Designing a minibinder for a cytochrome b5 heme-binding domain

The target is a cytochrome b5 heme-binding domain-containing protein from the leotiomyceta fungi, and the sequence shown may be just one domain of it.

Target sequence: MSLIRMMIGVDGGKCYVAIKGKVYDVTGNKAYQPGGSYHVFAGKDASRALGKTSTKPEDVQADWSDLDDKEKGVLEDWVTFFSKRYNIVGVVEGATNLG

Starting binder, 78 residues: SAAAEAAADPNGPRVRLDPNAPPTKKKQKAKGGTLKDEVENLLEDIKDLEEIISDKKLAKSMKKAFYKEIRKLLKKMQ

Here is the predicted structure of the unmutated complex.
Amino acid sequence: MSLIRMMIGVDGGKCYVAIKGKVYDVTGNKAYQPGGSYHVFAGKDASRALGKTSTKPEDVQADWSDLDDKEKGVLEDWVTFFSKRYNIVGVVEGATNLG
Amino acid sequence: SAAAEAAADPNGPRVRLDPNAPPTKKKQKAKGGTLKDEVENLLEDIKDLEEIISDKKLAKSMKKAFYKEIRKLLKKMQ
């Protein structure tokens, strides 16, 4: 097993997004590639941002402890969506946001 | 290597990849690599968003972003 930094989809390469400690393979989806509407999530933990319904860079982080119950429900819906659409290919080292 | 650093986010979390993880799904890569296949993949994302995301405002906002990506692809097909 190798410990790496997450790929960001440059030149059509591998692109990963982490959610609640799981690493999802979003390779090939242009929305996450450079220039795409969701590239801000590429290579990062998007848990807080997805729960907050935000694409602000300051919200793209692992800590979702301040989400209210509605926002936690939104985050869970995103986990369901990503798990249906993409393979989980790894885990975040030392994650504490598994929830 | 410098190439690996350019392809990765230096500020992102460190991860442990599963060496037995399945390859990227064929639907994601679009069979044949055609623009038509990419559009079809985005339409499947929209369908799944509508089925799974219970907050309708959020689902509508995300669909708009995916339709924007589809419009970009359709321009390339002209």

The site takes in the target's N-terminal loop, a strand running from Val89 to Val92, and a helical surface bearing Trp78, Phe81, Lys84 and Arg85. The binder lays loops and a short strand across the first two, and two helices across the third.

All complexes here are models, so every binding outcome is a prediction, not a measurement. Each candidate makes two changes to the template, the best design so far, and is compared with it. Changed residues belong to the binder, and the residues they touch belong to the target.

Problem. Binder Gln28 hydrogen-bonds to the backbone of target Asp25 and Thr27 and rests on Tyr86, while helical Ile52 lies against Asp77, Thr80, Phe81 and Lys84. What follows from Gln28→Asn with Ile52→Thr?

Solution. The candidate ranks lower. Asn28 keeps only the Thr27 bond, Thr52 reaches only Thr80 and Phe81, and binder Asp48 loses its salt bridge to Lys84. Thinner coverage of the target helix may be the cost.

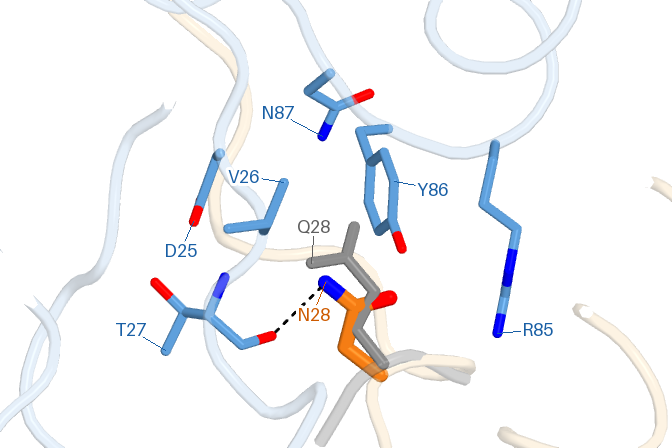
Gln28→Asn near target Asp25, Thr27 and Tyr86, with the old side chain gray, the new one orange and target residues blue. These views use one predicted model apiece and draw its polar contacts as dashes; only those that persist from model to model count as bonds in the text.

Problem. Loop residue Pro10 only grazes target Arg5, as Glu44 in the first helix does Arg85. How do Pro10→Lys and Glu44→Gln fare?

Solution. Predicted binding is essentially unchanged. Lys10 stays peripheral and Gln44 settles against Arg85, while binder Leu49 and Ile53 slip off Trp78. Neither changed position seems to carry much of the interface.

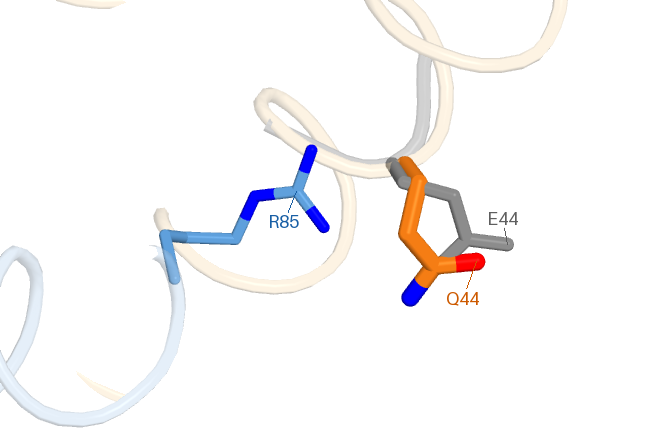
Glu44→Gln beside target Arg85.

Problem. Val15, in the binder's strand, pairs with the backbone of target Ile4 and nestles among Ile4, Met6, Val23 and Val92. Helical Leu42 just brushes Asn29. What about Val15→Met with Leu42→Asn?

Solution. This is a poorer predicted binder, with no reliable placement on the target. Methionine may be too long for a spot that suits compact valine, or asparagine may weaken the helix.

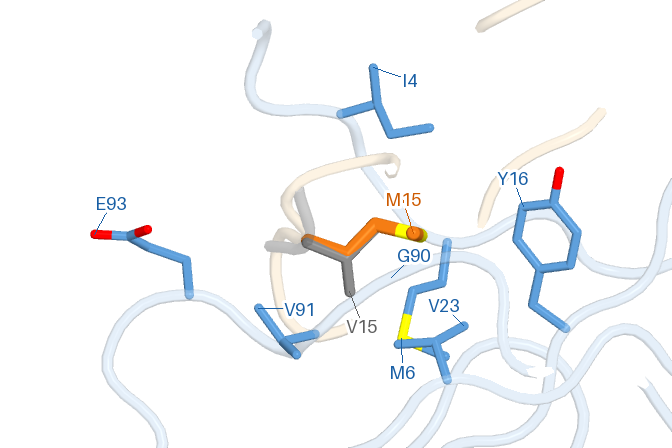
Val15→Met among target Ile4, Met6 and Val23.

Problem. Loop residue Pro22 sits against target Asn87, and Glu44 is at the fringe of Arg85. What do Pro22→Leu and Glu44→Pro do?

Solution. They are predicted to impair binding. Leu22 finds no lasting contact, Pro44 stays marginal, and binder Ala21, Pro23 and Thr24 each lose an interaction. The loop may miss proline's rigidity, while a proline within a helix tends to distort it.

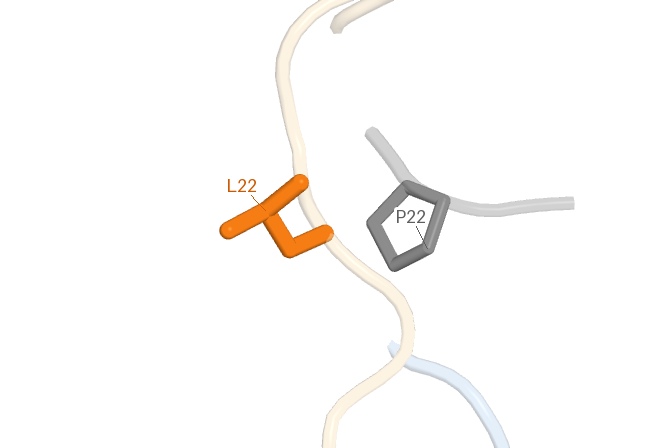
Pro22→Leu, with no target residue near enough to draw.

Problem. In the binder's loops, Ala6 skims target Ile8 and Val10, while Lys25 hydrogen-bonds to the Lys84 backbone and lies along Arg85, Tyr86 and Asn87. What comes of Ala6→Val and Lys25→Val?

Solution. The ranking hardly moves. Val6 meets Met7, and Val25 has no stable partner. Either the gain offsets the loss, or lysine's many contacts are worth less than they appear.

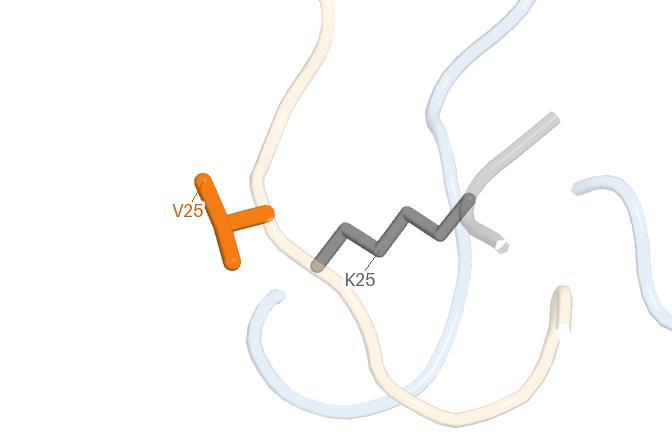
Lys25→Val, with no target residue within drawing range.

Problem. Loop residue Asp9 pairs with the backbone of target Met6, touches Gly43 and forms a salt bridge with Lys44. Leu42 lightly meets Asn29. What happens with Asp9→Asn and Leu42→Asn?

Solution. The pair is computed to be unfavorable, and the model cannot place the binder with confidence. Neutral asparagine cannot form the salt bridge, but Leu42→Asn has now appeared in two lower-ranked candidates and is equally suspect.

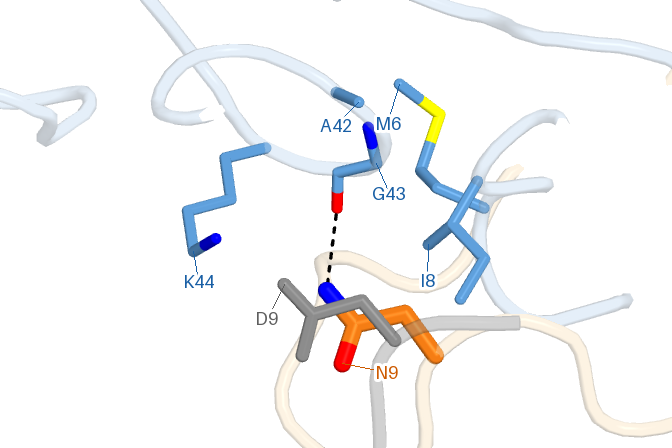
Asp9→Asn near target Met6, Gly43 and Lys44.

Problem. Strand residue Leu17 fits against target Ile4, Tyr16 and Val89. Helical Asp48 touches Phe81 and forms salt bridges with Lys84 and Arg85. How does Leu17→Lys with Asp48→Phe compare?

Solution. It is expected to hurt, and no dependable pose emerges. One change brings charge to a hydrophobic patch and the other removes charge from beside two basic residues, so either could be responsible.

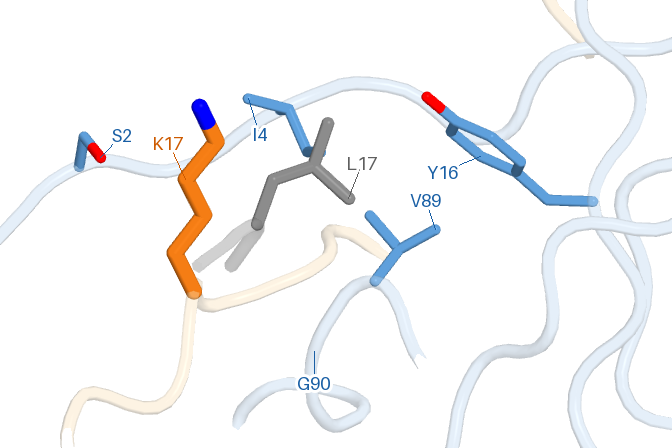
Leu17→Lys beside target Ile4, Tyr16 and Val89.

Problem. Gln28 bonds to the backbone of target Asp25 and Thr27, and Ile52 covers Asp77, Thr80, Phe81 and Lys84. What is the effect of Gln28→Ala and Ile52→Leu?

Solution. The candidate ranks lower, and its placement is uncertain. Alanine has no side-chain hydrogen bonds to offer, and leucine, though as hydrophobic as isoleucine, branches differently and may fit less well.

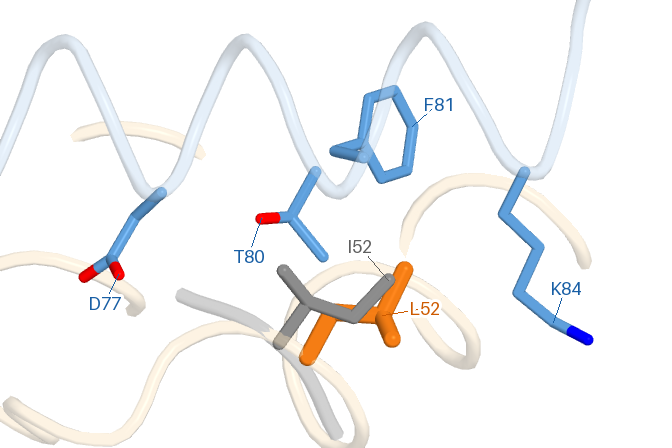
Ile52→Leu facing target Asp77, Thr80, Phe81 and Lys84.

Problem. The backbone of loop residue Pro23 hydrogen-bonds to target Asn87, and helical Leu49 leans on Trp78 and Phe81. Where do Pro23→His and Leu49→Phe lead?

Solution. They give a poorer predicted binder with no trustworthy pose. Phenylalanine could crowd the two target rings, or histidine could loosen the loop.

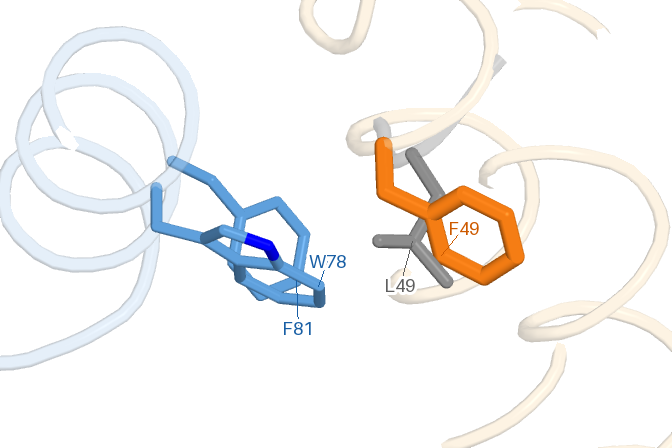
Leu49→Phe next to target Trp78 and Phe81.

Problem. Asp18, just past the binder's strand, pairs backbone to backbone with target Val89. Lys72 in the second helix grazes Gly35. What do Asp18→Trp and Lys72→Thr bring?

Solution. They are predicted to impair binding. Trp18 keeps the backbone bond and spreads over Val89, Gly90 and Val91, but Thr72 has no persistent contact and binder Asn41 loses its bond to Arg85. The contacts give no clear explanation.

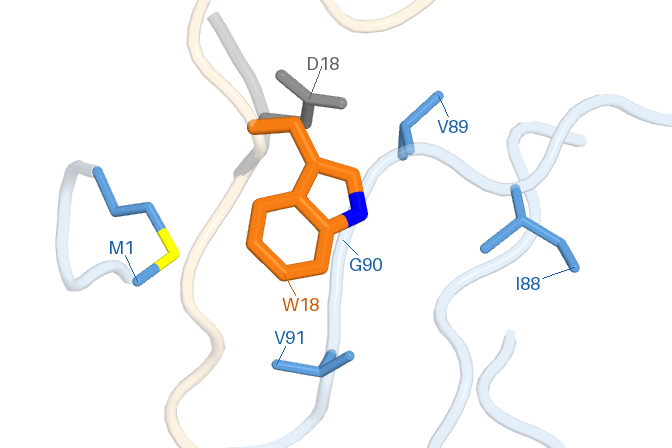
Asp18→Trp over target Val89, Gly90 and Val91.

Problem. Asp18 has its backbone bond to target Val89, while loop residue Thr24 hydrogen-bonds to Lys14 and Asp25 and touches Thr27. What about Asp18→His with Thr24→Asn?

Solution. The candidate ranks about level with the template. His18 retains the bond and lies against Val89 and Gly90. Asn24 gives up threonine's bonds and binder residues 21 to 23 lose contacts, perhaps offset by new ones from the helices.

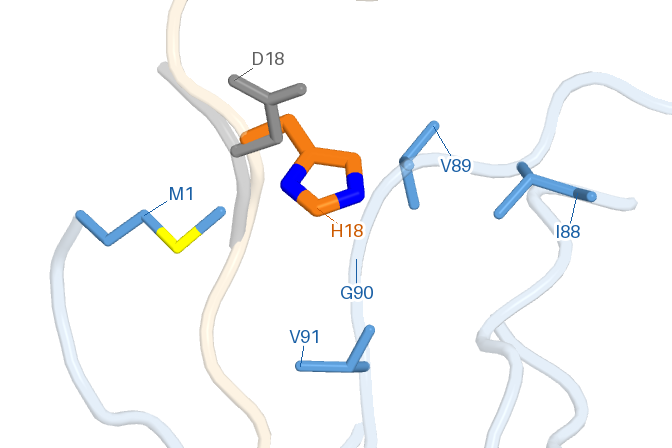
Asp18→His by target Val89 and Gly90.

Problem. Glu44 is marginal to target Arg85, whereas Ser54, between the helices, hydrogen-bonds to Asp77 through both backbone and side chain. How do Glu44→Val and Ser54→Asp fare?

Solution. They are computed to be unfavorable, leaving the pose unresolved. An aspartate facing Asp77 would probably be repelled, though valine, a poor helix former, may contribute.

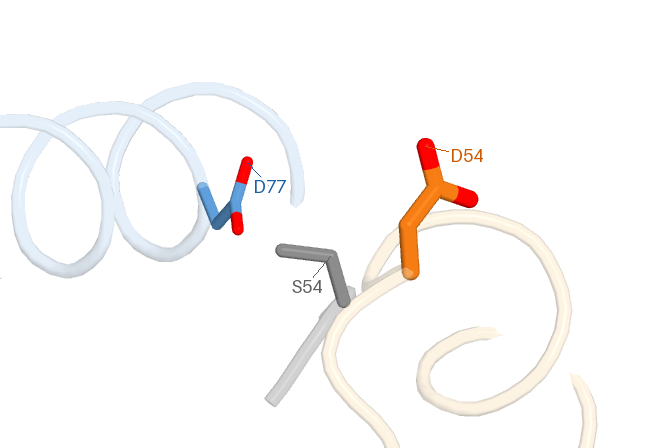
Ser54→Asp opposite target Asp77.

Problem. Loop residue Ala7 pairs with the backbone of target Ile8, and Gln28 engages Asp25, Thr27 and Tyr86. What results from Ala7→Phe and Gln28→Asn?

Solution. This is a better predicted binder, and it becomes the template. Phe7 keeps the backbone bond and adds hydrophobic contact with Val10, which may help. Asn28 holds Asp25 and Tyr86. Since the first candidate also carried Asn28, suspicion there shifts toward Ile52→Thr.

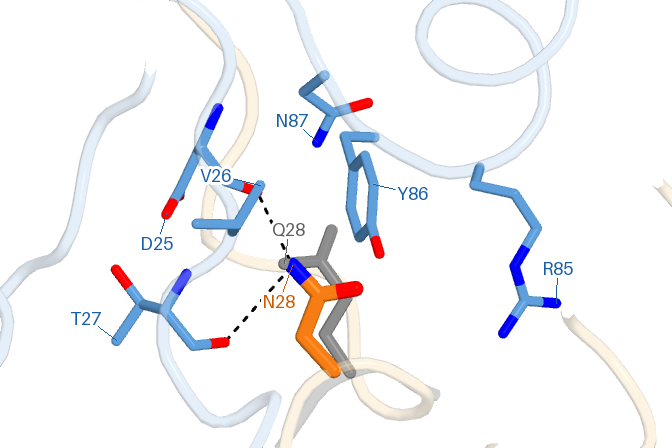
Gln28→Asn beside target Asp25, Thr27 and Tyr86.

Problem. Phe7 now touches target Ile8 and Val10, and Ala65 in the second helix rests on Tyr38. What do Phe7→Ala and Ala65→Gly do?

Solution. They make little predicted difference, and the template stays. Ala7 loses Val10 but keeps the Ile8 bond, while the Gly65 backbone bonds to Ser37 and Tyr38. The ring may be dispensable, or the new bonds may compensate.

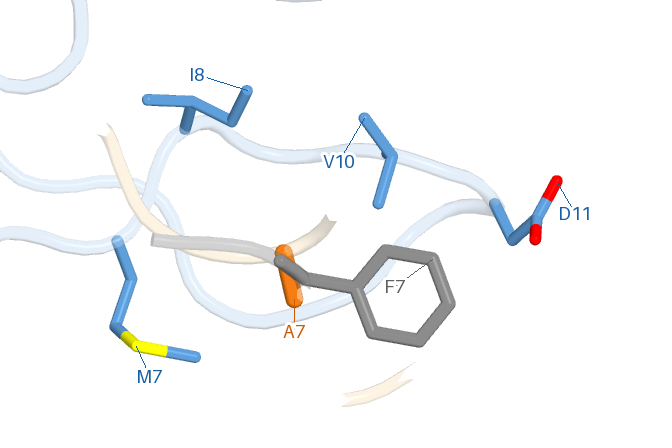
Phe7→Ala near target Ile8 and Val10.

Problem. Asp48 bridges to target Lys84 and Arg85 beside Phe81, and Phe66 in the second helix contacts Tyr38 and Phe81. What follows from Asp48→Glu and Phe66→Leu?

Solution. The pair is expected to hurt. Glu48 forms neither salt bridge, Leu66 reaches only Tyr38, and binder Glu44 and Glu51 lose salt bridges too. Keeping the charge seems insufficient when its reach changes, though the missing ring may also matter.

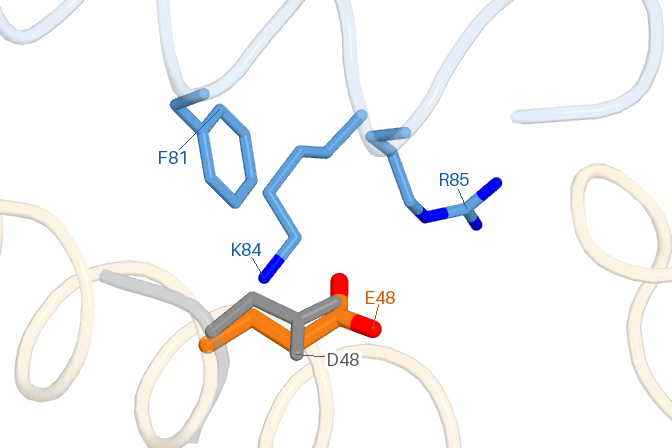
Asp48→Glu near target Phe81, Lys84 and Arg85.

Problem. Phe7 meets target Ile8 and Val10, and loop residue Lys29 brushes Thr27 and Gly28. How does Phe7→Val with Lys29→Arg compare?

Solution. It ranks higher, and both changes enter the template. Val7 has no consistent contact, and Arg29 lies against Tyr86 and Arg85 despite the like charge. These contacts hardly explain the gain, which may come from new bonds between binder Asn28 and target Arg85, and binder Asp45 and target Tyr86.

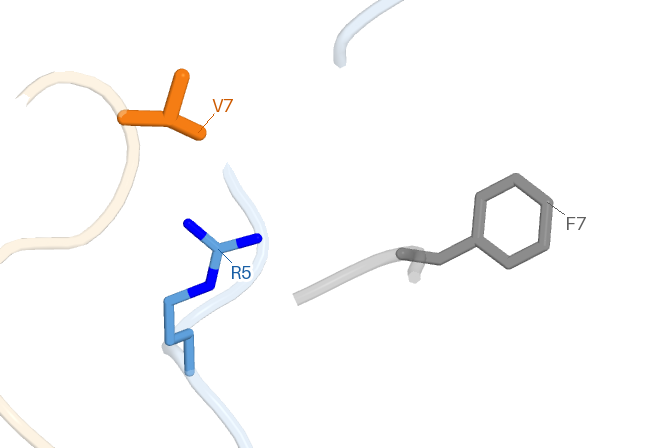
Phe7→Val, with target Arg5 nearby.

Problem. Val7 has no regular partner, while Asp45 in the binder's first helix forms a salt bridge with target Arg85 and a hydrogen bond with Tyr86. What happens with Val7→Phe and Asp45→Glu?

Solution. The candidate ranks far lower, and the pose shifts. Phe7 lodges among target residues including Met7, Tyr16, Val23 and Lys44, while binder Val15 loses Ile4. Glu45 keeps the Tyr86 bond but not the salt bridge. Phenylalanine was tolerated earlier, so the longer acid or the combination may be at fault.

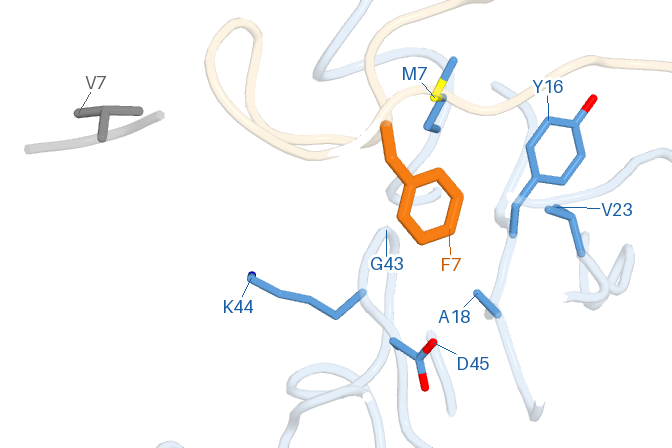
Val7→Phe among target Met7, Tyr16, Val23 and Lys44.

Problem. Asp48 pairs with target Lys84 and Arg85. Met62 in the second helix touches Tyr38, Phe41 and Trp78, with a backbone bond to Tyr38. What comes of Asp48→Phe and Met62→Leu?

Solution. This is a much poorer predicted binder, without a credible pose. Phenylalanine forfeits the salt bridges, and branched leucine may fit among the rings less easily than flexible methionine.

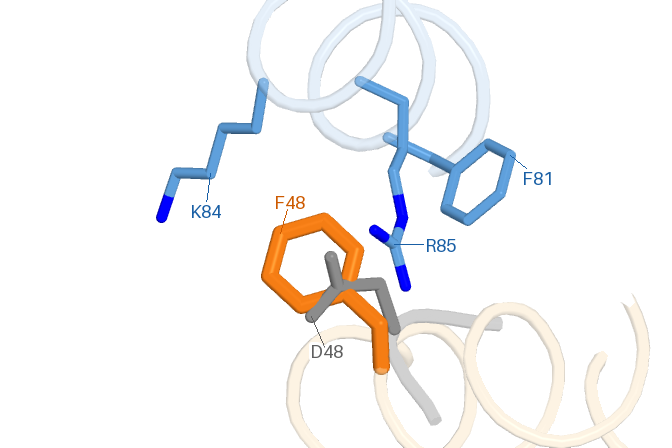
Asp48→Phe facing target Phe81, Lys84 and Arg85.

Problem. Asp18 makes its backbone bond with target Val89, and Ala65 touches only Tyr38. What is the effect of Asp18→Asn and Ala65→Leu?

Solution. They are predicted to improve binding greatly, and both are kept. Asn18 preserves the bond. Leu65 reaches Tyr38, Thr53 and Trp78 and adds a backbone bond to Tyr38, while binder Arg29 moves away from Arg85. Leucine plausibly fills hydrophobic space that alanine left open, although neither change is tested alone.

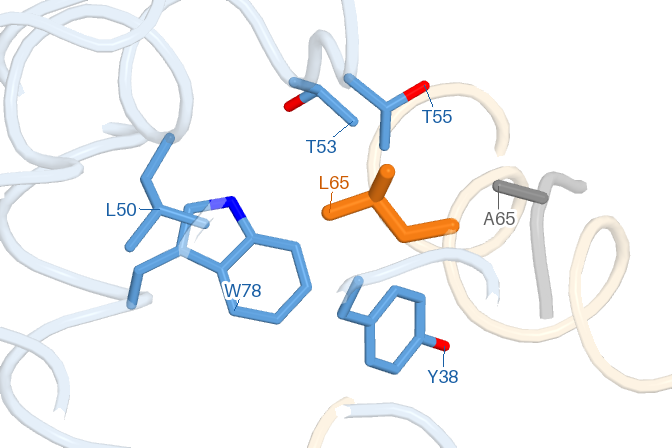
Ala65→Leu among target Tyr38, Thr53 and Trp78.

This last candidate is the best overall. It carries Ala7→Val, Asp18→Asn, Gln28→Asn, Lys29→Arg and Ala65→Leu, has a confidently modelled interface, and ranks far above the start.

Final binder: SAAAEAVADPNGPRVRLNPNAPPTKKKNRAKGGTLKDEVENLLEDIKDLEEIISDKKLAKSMKKLFYKEIRKLLKKMQ

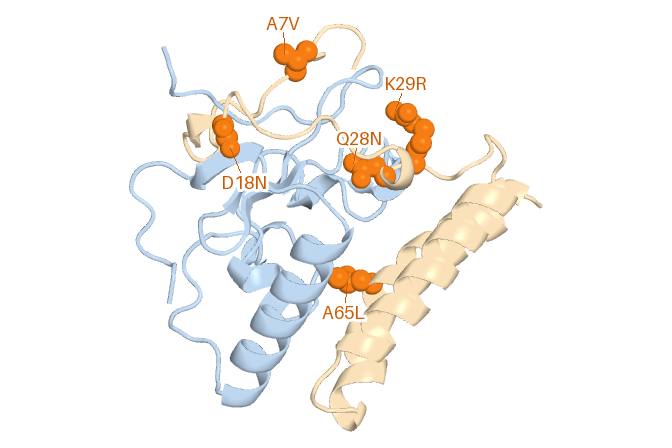
The final complex, with the target pale blue, the binder pale orange and side chains that differ from the start as orange spheres.

What does this target want? Because the changes come in pairs, the lessons are inferences. Along the binder's strand, the predictions favor backbone pairing with target Ile4, Val89 and Val91, supported by hydrophobic Val15 and Leu17. Binder Asp9 supplies an acid for target Lys44, and Asn28 an amide for the backbone at Asp25 and Thr27.

On the helical side, they favor hydrophobic coverage of target Tyr38, Trp78 and Phe81 by binder Leu49, Ile52, Met62, Leu65 and Phe66, with a small hydrogen-bond donor at binder position 54 for target Asp77. Short acids are preferred at binder positions 45 and 48, near target Arg85, although only Asp45 keeps its salt bridge in the final model.

The predictions argue against charge on the strand's hydrophobic face, an acid opposite target Asp77, proline or asparagine in the middle of the binder's first helix, and aromatic bulk at binder positions 48 and 49. Extra contacts alone are a poor guide: the favored design adds a modest hydrophobic side chain where there appears to be room, while keeping the strand paired.